# Fitting a nanobody to a DUF3850 protein

How does a binder cover greasy side chains when acids lie right beside them? This site on a DUF3850 domain-containing protein from Bacillota mixes hydrophobic patches, which suit close packing, with carboxylates, which are costly to bury without a polar partner.

The target sequence: MKEHSLKLRQPYYADVESGKKTFEIRKADRNYEVGDVLILEEVECANDLSYRFTGRNLLRRIVYITDFMQRAGYVVLGLEPYCDDYNVGSESLTTVDEVTAYDPHVDKV

The starting nanobody: QVQLVESGGGLVQAEGSLRLSCLVSGDVKRIILLGWYRQAPGKQREFVARITSDDDIVYADSVRGRFTISKDNSKKTLYLQMGSLQPEDTAVYYCRLQNSRSYWGQGTQVTVSS

Modelled complex:
């Protein structure tokens, strides 16, 4: 299992947090695999056009990967909330244990 | 039963240094993300720094170059070395562990006098 840190602008971060957005479209500039963890880090655009981390983070697990009908070098990552109790590597998703979902809030910064 | 206990806070003069510690205890299955946050009186809690299991580090702009985050996996301890402290660094400092849940410590007071 690998961990991938990815920046996510505030509007898209909010959509993932609320559950509206359950996927990421990313350049395959690293080896994404089913079972890997995404650390999605909220960023805001500063006045000098740089990105500043807000300190809010979400953890998601990759459960599906496809490049179907994507531009070359891009993939769609299907995501679920990360759970410590899952055994997701090469194992079937039909054996995924449902664990209690928590509401992991970082104070608004 | 995961608990986080901060220590190392106190009163220090401007330009001084402090080292904060956060002991992670209990049955922690996996540590993915550890961080420091702070809250000054009348302000919202703000991000200070975080470190991943792979030692990838991010700092808030306000502390970059003055603070150093680190961890000792064998001791299950997160550290924050704070240097060149200024009065605006006065706050309660909290450690955070994030995996499938988010865990917070009780906080430790840091007061920087001029």

Numbering runs sequentially along each chain, not by an antibody scheme. Every structure and binding change here is a computational prediction, not an experimental observation. Each variant mutates the working design, the best nanobody so far, and is compared with it.

## L33→I, S53→Y, R101→I

Binder L33 in CDR1 rests against target N57, S53 in CDR2 hydrogen-bonds to target E3, and R101 in CDR3 has no steady contact. What is the predicted verdict: tighter, looser or the same binding?

Looser. The nanobody shifts, I33 moves to target I39, and Y53 only grazes E3. Losing that hydrogen bond may contribute.

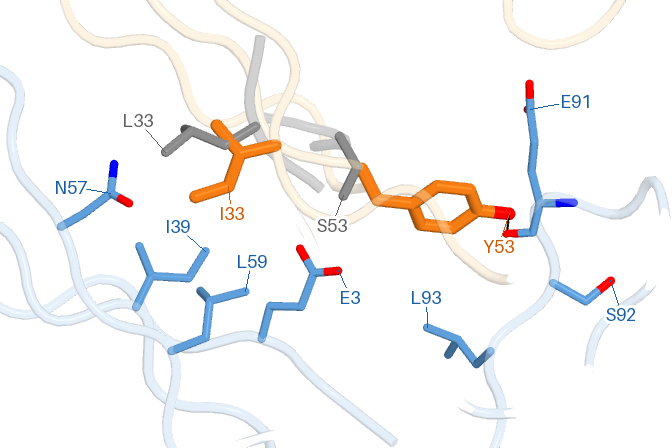
L33→I and S53→Y near target E3, I39 and N57, with old side chains gray, new ones orange and target residues blue. These views use one predicted model apiece and draw its polar contacts as dashes; the text follows the consensus of the predictions, so the two can differ.

## R50→L, D56→W, S100→I

In CDR2, R50 forms a salt bridge with target E41 and D56 brushes target S5. In CDR3, S100 lies against target Y82, C83 and D84, hydrogen-bonding to the last. How is predicted binding affected?

Very negatively. No reliable pose emerges. Hydrophobic replacements can supply neither the salt bridge nor serine's side-chain hydrogen bond, a plausible cost.

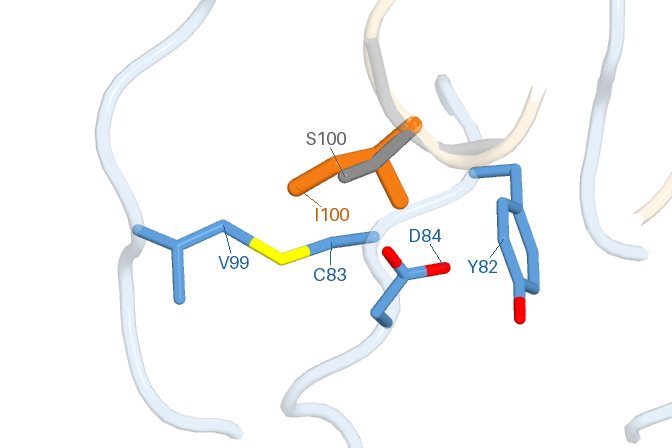
S100→I laid onto the earlier pose, beside target Y82, C83 and D84.

## D54→S, Q98→L, S100→A

D54 in CDR2 sits near the like-charged target E3. Q98 in CDR3 hydrogen-bonds to the backbone of target N57 and touches L59, while S100 bonds to target D84. Would the model call this a step backward?

No, a step forward, and this becomes the working design. L98 packs against N57 and L59, S54 and A100 touch the target only lightly, and binder R96 gains a hydrogen bond to N57. Relieved repulsion and better hydrophobic packing probably help, though their shares cannot be separated.

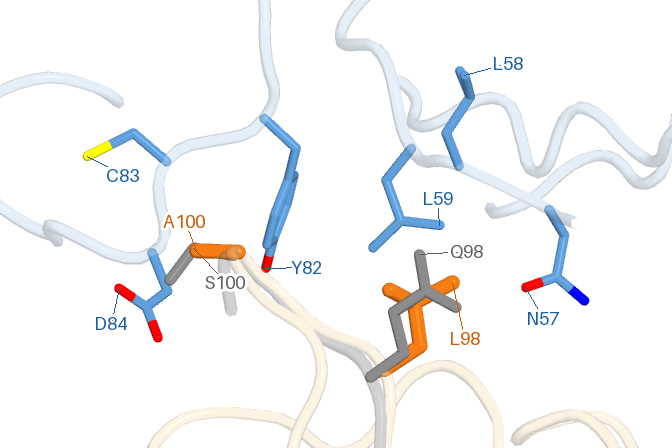
S100→A and Q98→L with target N57, L59, Y82 and D84.

## L98→I, N99→V

L98 now covers target N57 and L59, and its neighbor N99 skims target L59, Y82 and D84. Do these mutations weaken or strengthen the predicted grip?

They weaken it greatly, leaving no dependable pose. Both new residues branch next to the backbone, which may suit this stretch of CDR3 poorly.

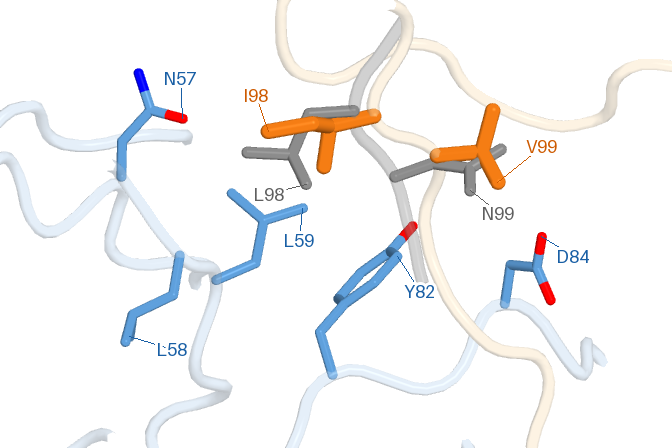
L98→I and N99→V laid onto the earlier pose, near target N57, L59 and D84.

## R50→Y, S54→T, L98→M

R50 pairs with target E41, S54 grazes target E3, and L98 lies on target N57 and L59. What is the impact on computed binding strength?

It decreases. In a shifted pose, Y50 hydrogen-bonds to E41, T54 bonds to target S5, and M98 keeps leucine's partners. A neutral hydrogen bond may be a poor trade for a salt bridge.

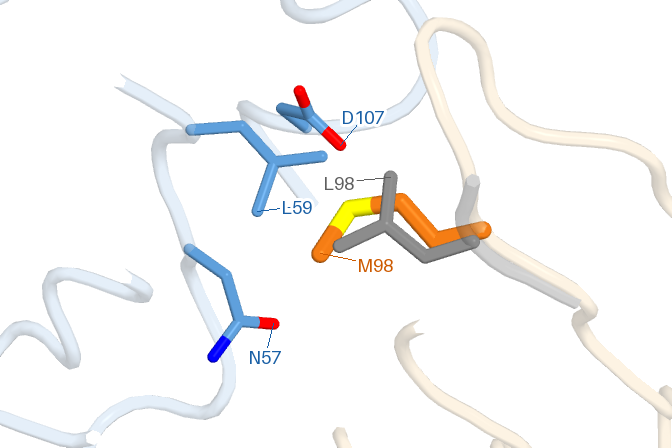
L98→M near target N57 and L59, with the old binder laid onto the new pose.

## S54→R, L98→Y, N99→S

S54 and N99 make only glancing contacts, near target E3 and D84 respectively, while L98 packs against target N57 and L59. Is the nanobody predicted to bind better?

No, worse. R54 finds no salt bridge, and S99 stays peripheral. Y98 hydrogen-bonds to N57, but binder R96 loses its own bond there, suggesting that the ring rearranges the patch without improving it.

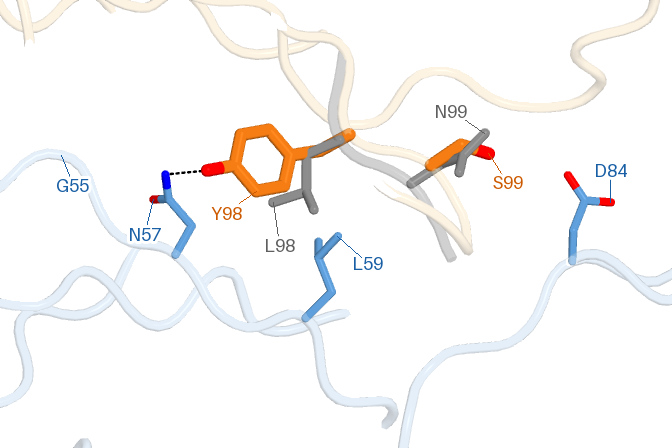
L98→Y and N99→S near target N57, L59 and D84, with the old binder laid onto the new pose.

## R50→Q, S54→R, A100→P

R50 holds target E41, S54 skims target E3, and A100 lightly meets target Y82, C83 and D84. Is modelled binding tighter, looser or the same?

Much looser. The pose moves, with Q50 hydrogen-bonding to target E41 and N57, R54 leaning on E3, and P100 on Y82. The salt bridge is gone, and proline may also constrain CDR3 awkwardly.

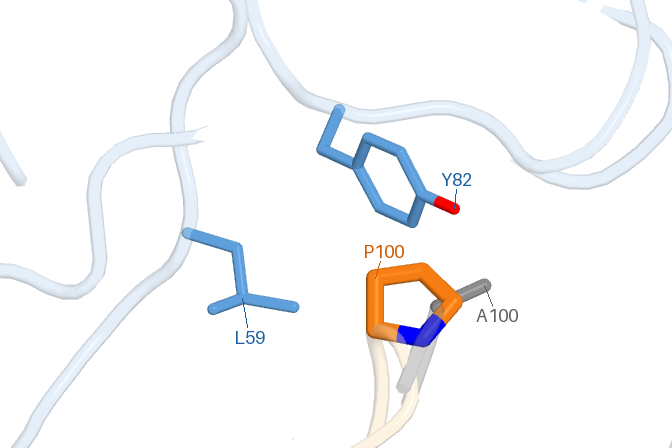
A100→P near target L59 and Y82, with the old binder laid onto the new pose.

## R30→G, L33→I, N99→D

R30 in CDR1 touches target M1 and, in the working design, forms a salt bridge with E3. L33 brushes target I39, E41 and N57, and N99 is near target D84. How does predicted binding respond?

Negatively. I33 reaches I39, but binder I32 loses its packing on target E3, I39 and L59 as the pose shifts. Removing arginine and placing D99 beside D84 both look unfavorable at an acidic site.

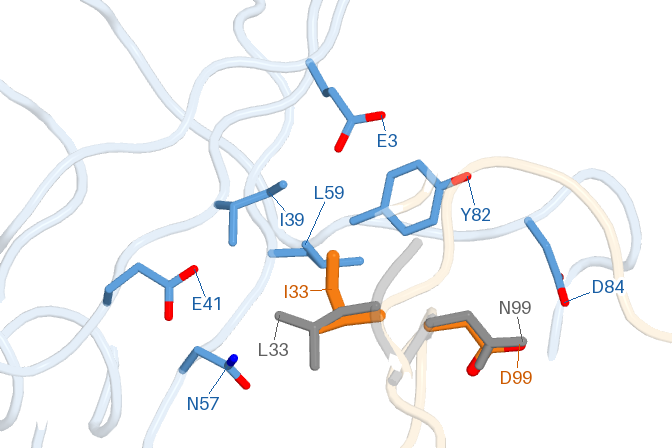
L33→I and N99→D with target I39, N57 and D84.

## R30→I, R50→K, T52→N

R30 and R50 pair with target E3 and E41 respectively, and T52 in CDR2 rests on target I39. Would this be a step backward in the model?

Yes, predicted binding worsens sharply, with no trustworthy pose. Lysine keeps the charge but lacks arginine's broad hydrogen-bonding head, and the other mutations remove a charge and a methyl group. Any of these could matter.

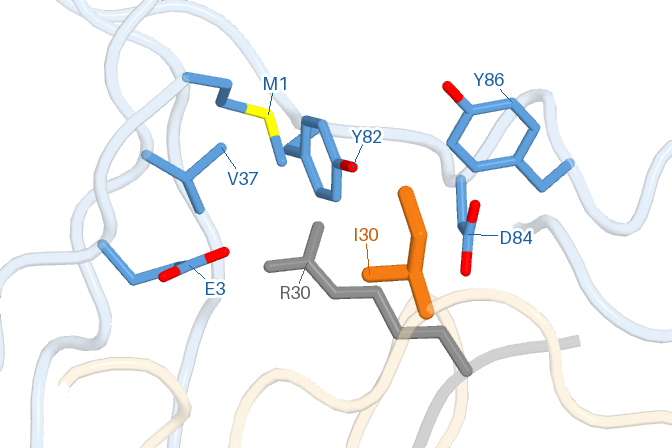
R30→I with target M1, E3 and Y82.

## I32→M, L98→V, N99→W

I32 in CDR1 packs against target E3, I39 and L59. L98 covers target N57 and L59, while N99 contributes little contact. Does the computed grip weaken or strengthen?

It weakens greatly. W99 reaches target D84 and N87, but V98 loses N57, and both M32 and binder T52 leave I39. The shifted pose seems to sacrifice central packing for contacts at the rim.

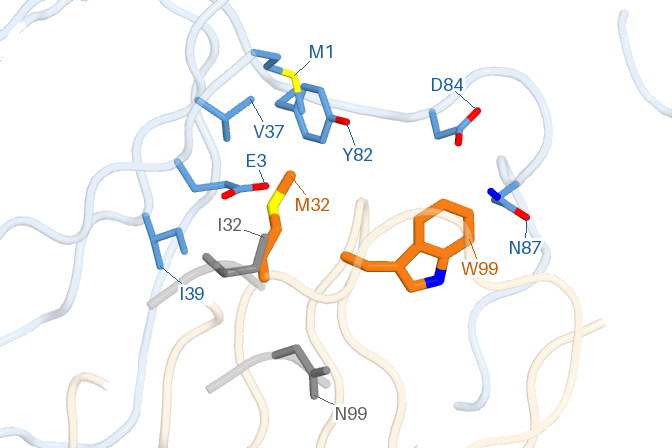
I32→M and N99→W with target V37, I39, D84 and N87.

## T52→N, V58→L, L98→I

T52 touches target I39, V58 in CDR2 touches target F53, and L98 meets target N57 and L59. What happens to predicted binding strength?

It falls steeply, and the model cannot place the nanobody with confidence. N52 and I98 have each appeared in an earlier large loss, making both suspects, though neither is tested alone.

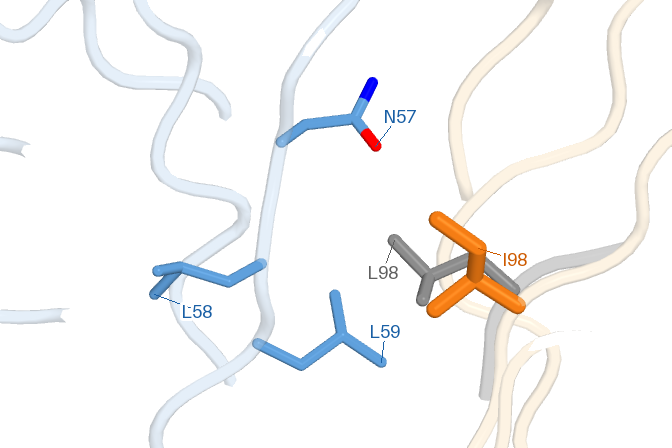
L98→I laid onto the earlier pose, beside target N57, L58 and L59.

## L98→K, N99→S, A100→I

L98 sits on target N57 and L59, while N99 and A100 skirt target Y82 and D84. Does the model expect better binding?

No, far worse. In the altered pose, I100 packs against target C83 and D84, S99 merely brushes L59, and K98 retains L59 but loses N57. A charge beside that leucine is probably costly.

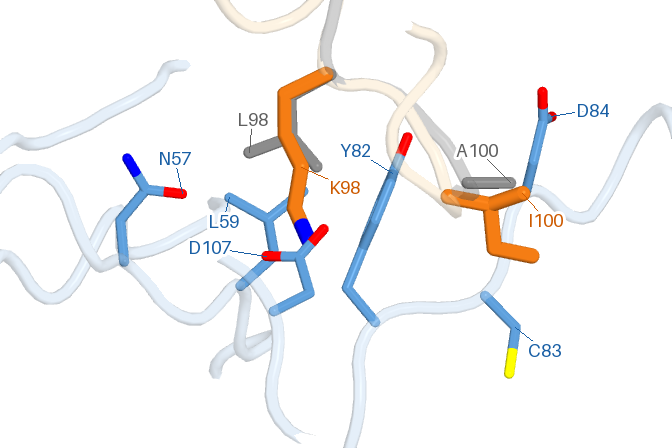
A100→I and L98→K near target L59, C83 and D84, with the old binder laid onto the new pose.

## K29→F, R50→K, S53→A

K29 in CDR1 now leans on target Y86, R50 pairs with target E41, and S53 hydrogen-bonds to target E3. Is the prediction tighter, looser or unchanged?

Far looser, without a credible pose. Alanine cannot make serine's hydrogen bond, phenylalanine removes a positive charge, and lysine again may be an inadequate substitute for R50.

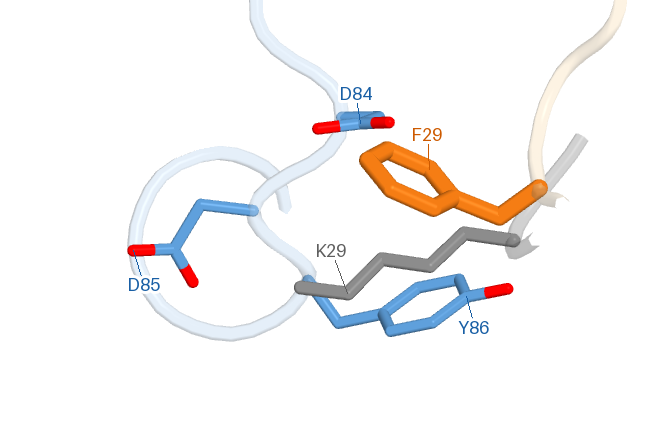
K29→F laid onto the earlier pose, near target D84, D85 and Y86.

## R30→H, I32→E

R30 contacts target M1 and E3, and I32 packs among target E3, I39 and L59. How is computed binding affected?

Very negatively, and no pose is convincing. E32 would put an acid against hydrophobic residues and beside E3, while a mostly neutral histidine would do little to offset it.

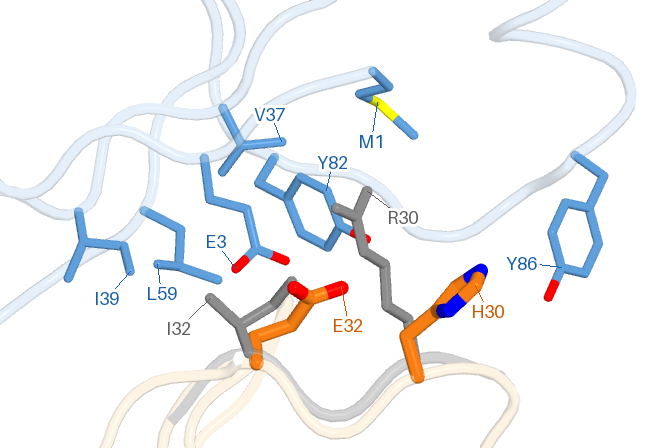
I32→E and R30→H laid onto the earlier pose, near target E3, I39 and L59.

## T52→L, S53→N

T52 rests on target I39, and S53 hydrogen-bonds to target E3. Would predicted binding take a step backward?

No, it steps forward, giving a new working design. Both contacts survive a shift in pose, and framework F47 gains packing on target T54. Leucine likely covers I39 better, while asparagine still offers E3 a hydrogen-bond donor.

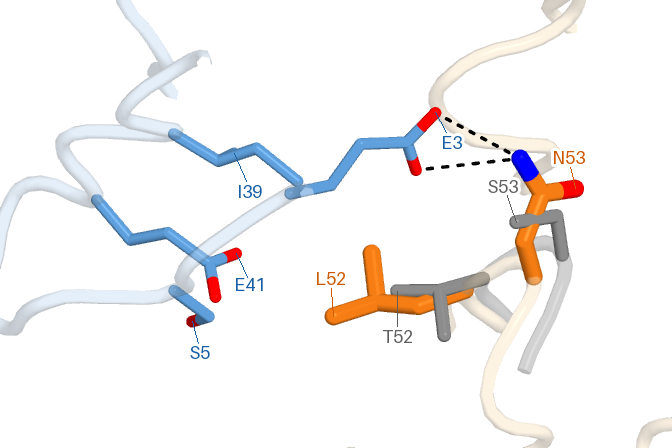
T52→L and S53→N near target E3 and I39, with the old binder laid onto the new pose.

## R50→I, L52→P

R50 still pairs with target E41, and L52 packs against target I39. Is the modelled grip weakened or strengthened?

It is severely weakened, and the nanobody has no reliable placement. Isoleucine cannot form the salt bridge, and proline may distort CDR2.

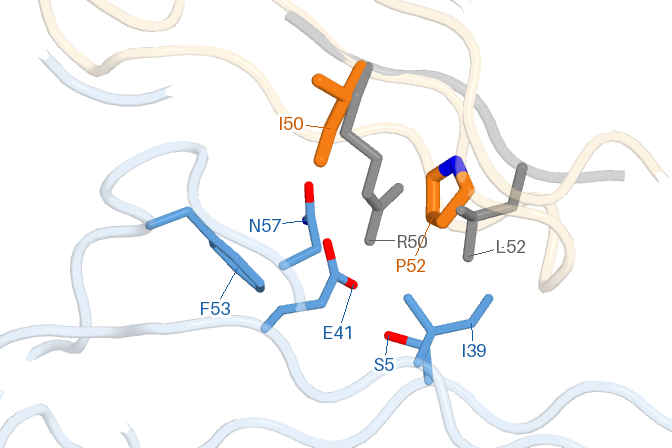
R50→I and L52→P laid onto the earlier pose, near target I39 and E41.

## I31→F, L34→M, N99→G

In CDR1, I31 grazes target E3 and L34 has no steady contact. N99 skims target L59, Y82 and D84. What is the impact on predicted binding strength?

It increases, and these mutations are kept. F31 and M34 make no steady contact, and G99 touches only lightly. As the pose shifts, binder R30 pairs with target D85, while binder L33 and R96 gain contacts with target N57. The mutated residues' own contacts do not explain the gain, which may come from reshaped loops.

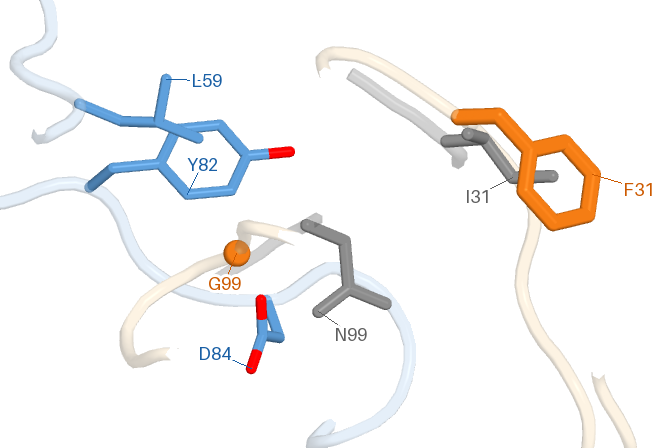
N99→G and I31→F with target L59, Y82 and D84.

## What this target asks of a binder

The best design carries I31→F, L34→M, T52→L, S53→N, D54→S, Q98→L, N99→G and S100→A. It has a confidently modelled interface and is predicted to bind far better than the start.

Its sequence: QVQLVESGGGLVQAEGSLRLSCLVSGDVKRFILMGWYRQAPGKQREFVARILNSDDIVYADSVRGRFTISKDNSKKTLYLQMGSLQPEDTAVYYCRLLGARSYWGQGTQVTVSS

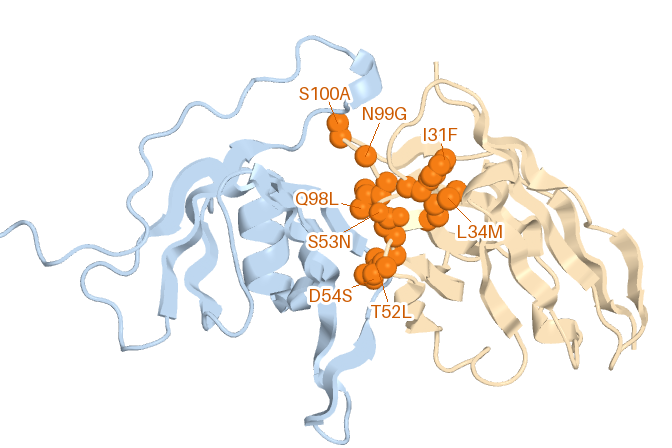
The final complex, with the target pale blue, the binder pale orange and the changed side chains as orange spheres.

The predictions favor hydrophobic binder residues over target I39 and L59: isoleucine at 32 and leucine at 52 and 98. Shape seems to matter, since every variant replacing L98 fares worse. Framework Y37 and F47, with V58, cover the target's F53 to G55 stretch.

Around this packing, the predictions favor partners for the acids: binder R50 for target E41, R30 for D85, and a modest hydrogen-bond donor such as N53 for E3. Binder R96 bonds to target N57, Y103 bonds to D84, and D61 pairs with target R52. Small residues appear to suit binder positions 54, 99 and 100.

The predictions disfavor replacing R50, even with lysine, along with acids at binder positions 32, 54 or 99, proline at 52 or 100, and bulk at 99 or 100. Because mutations always arrive in groups, each of these preferences remains an inference.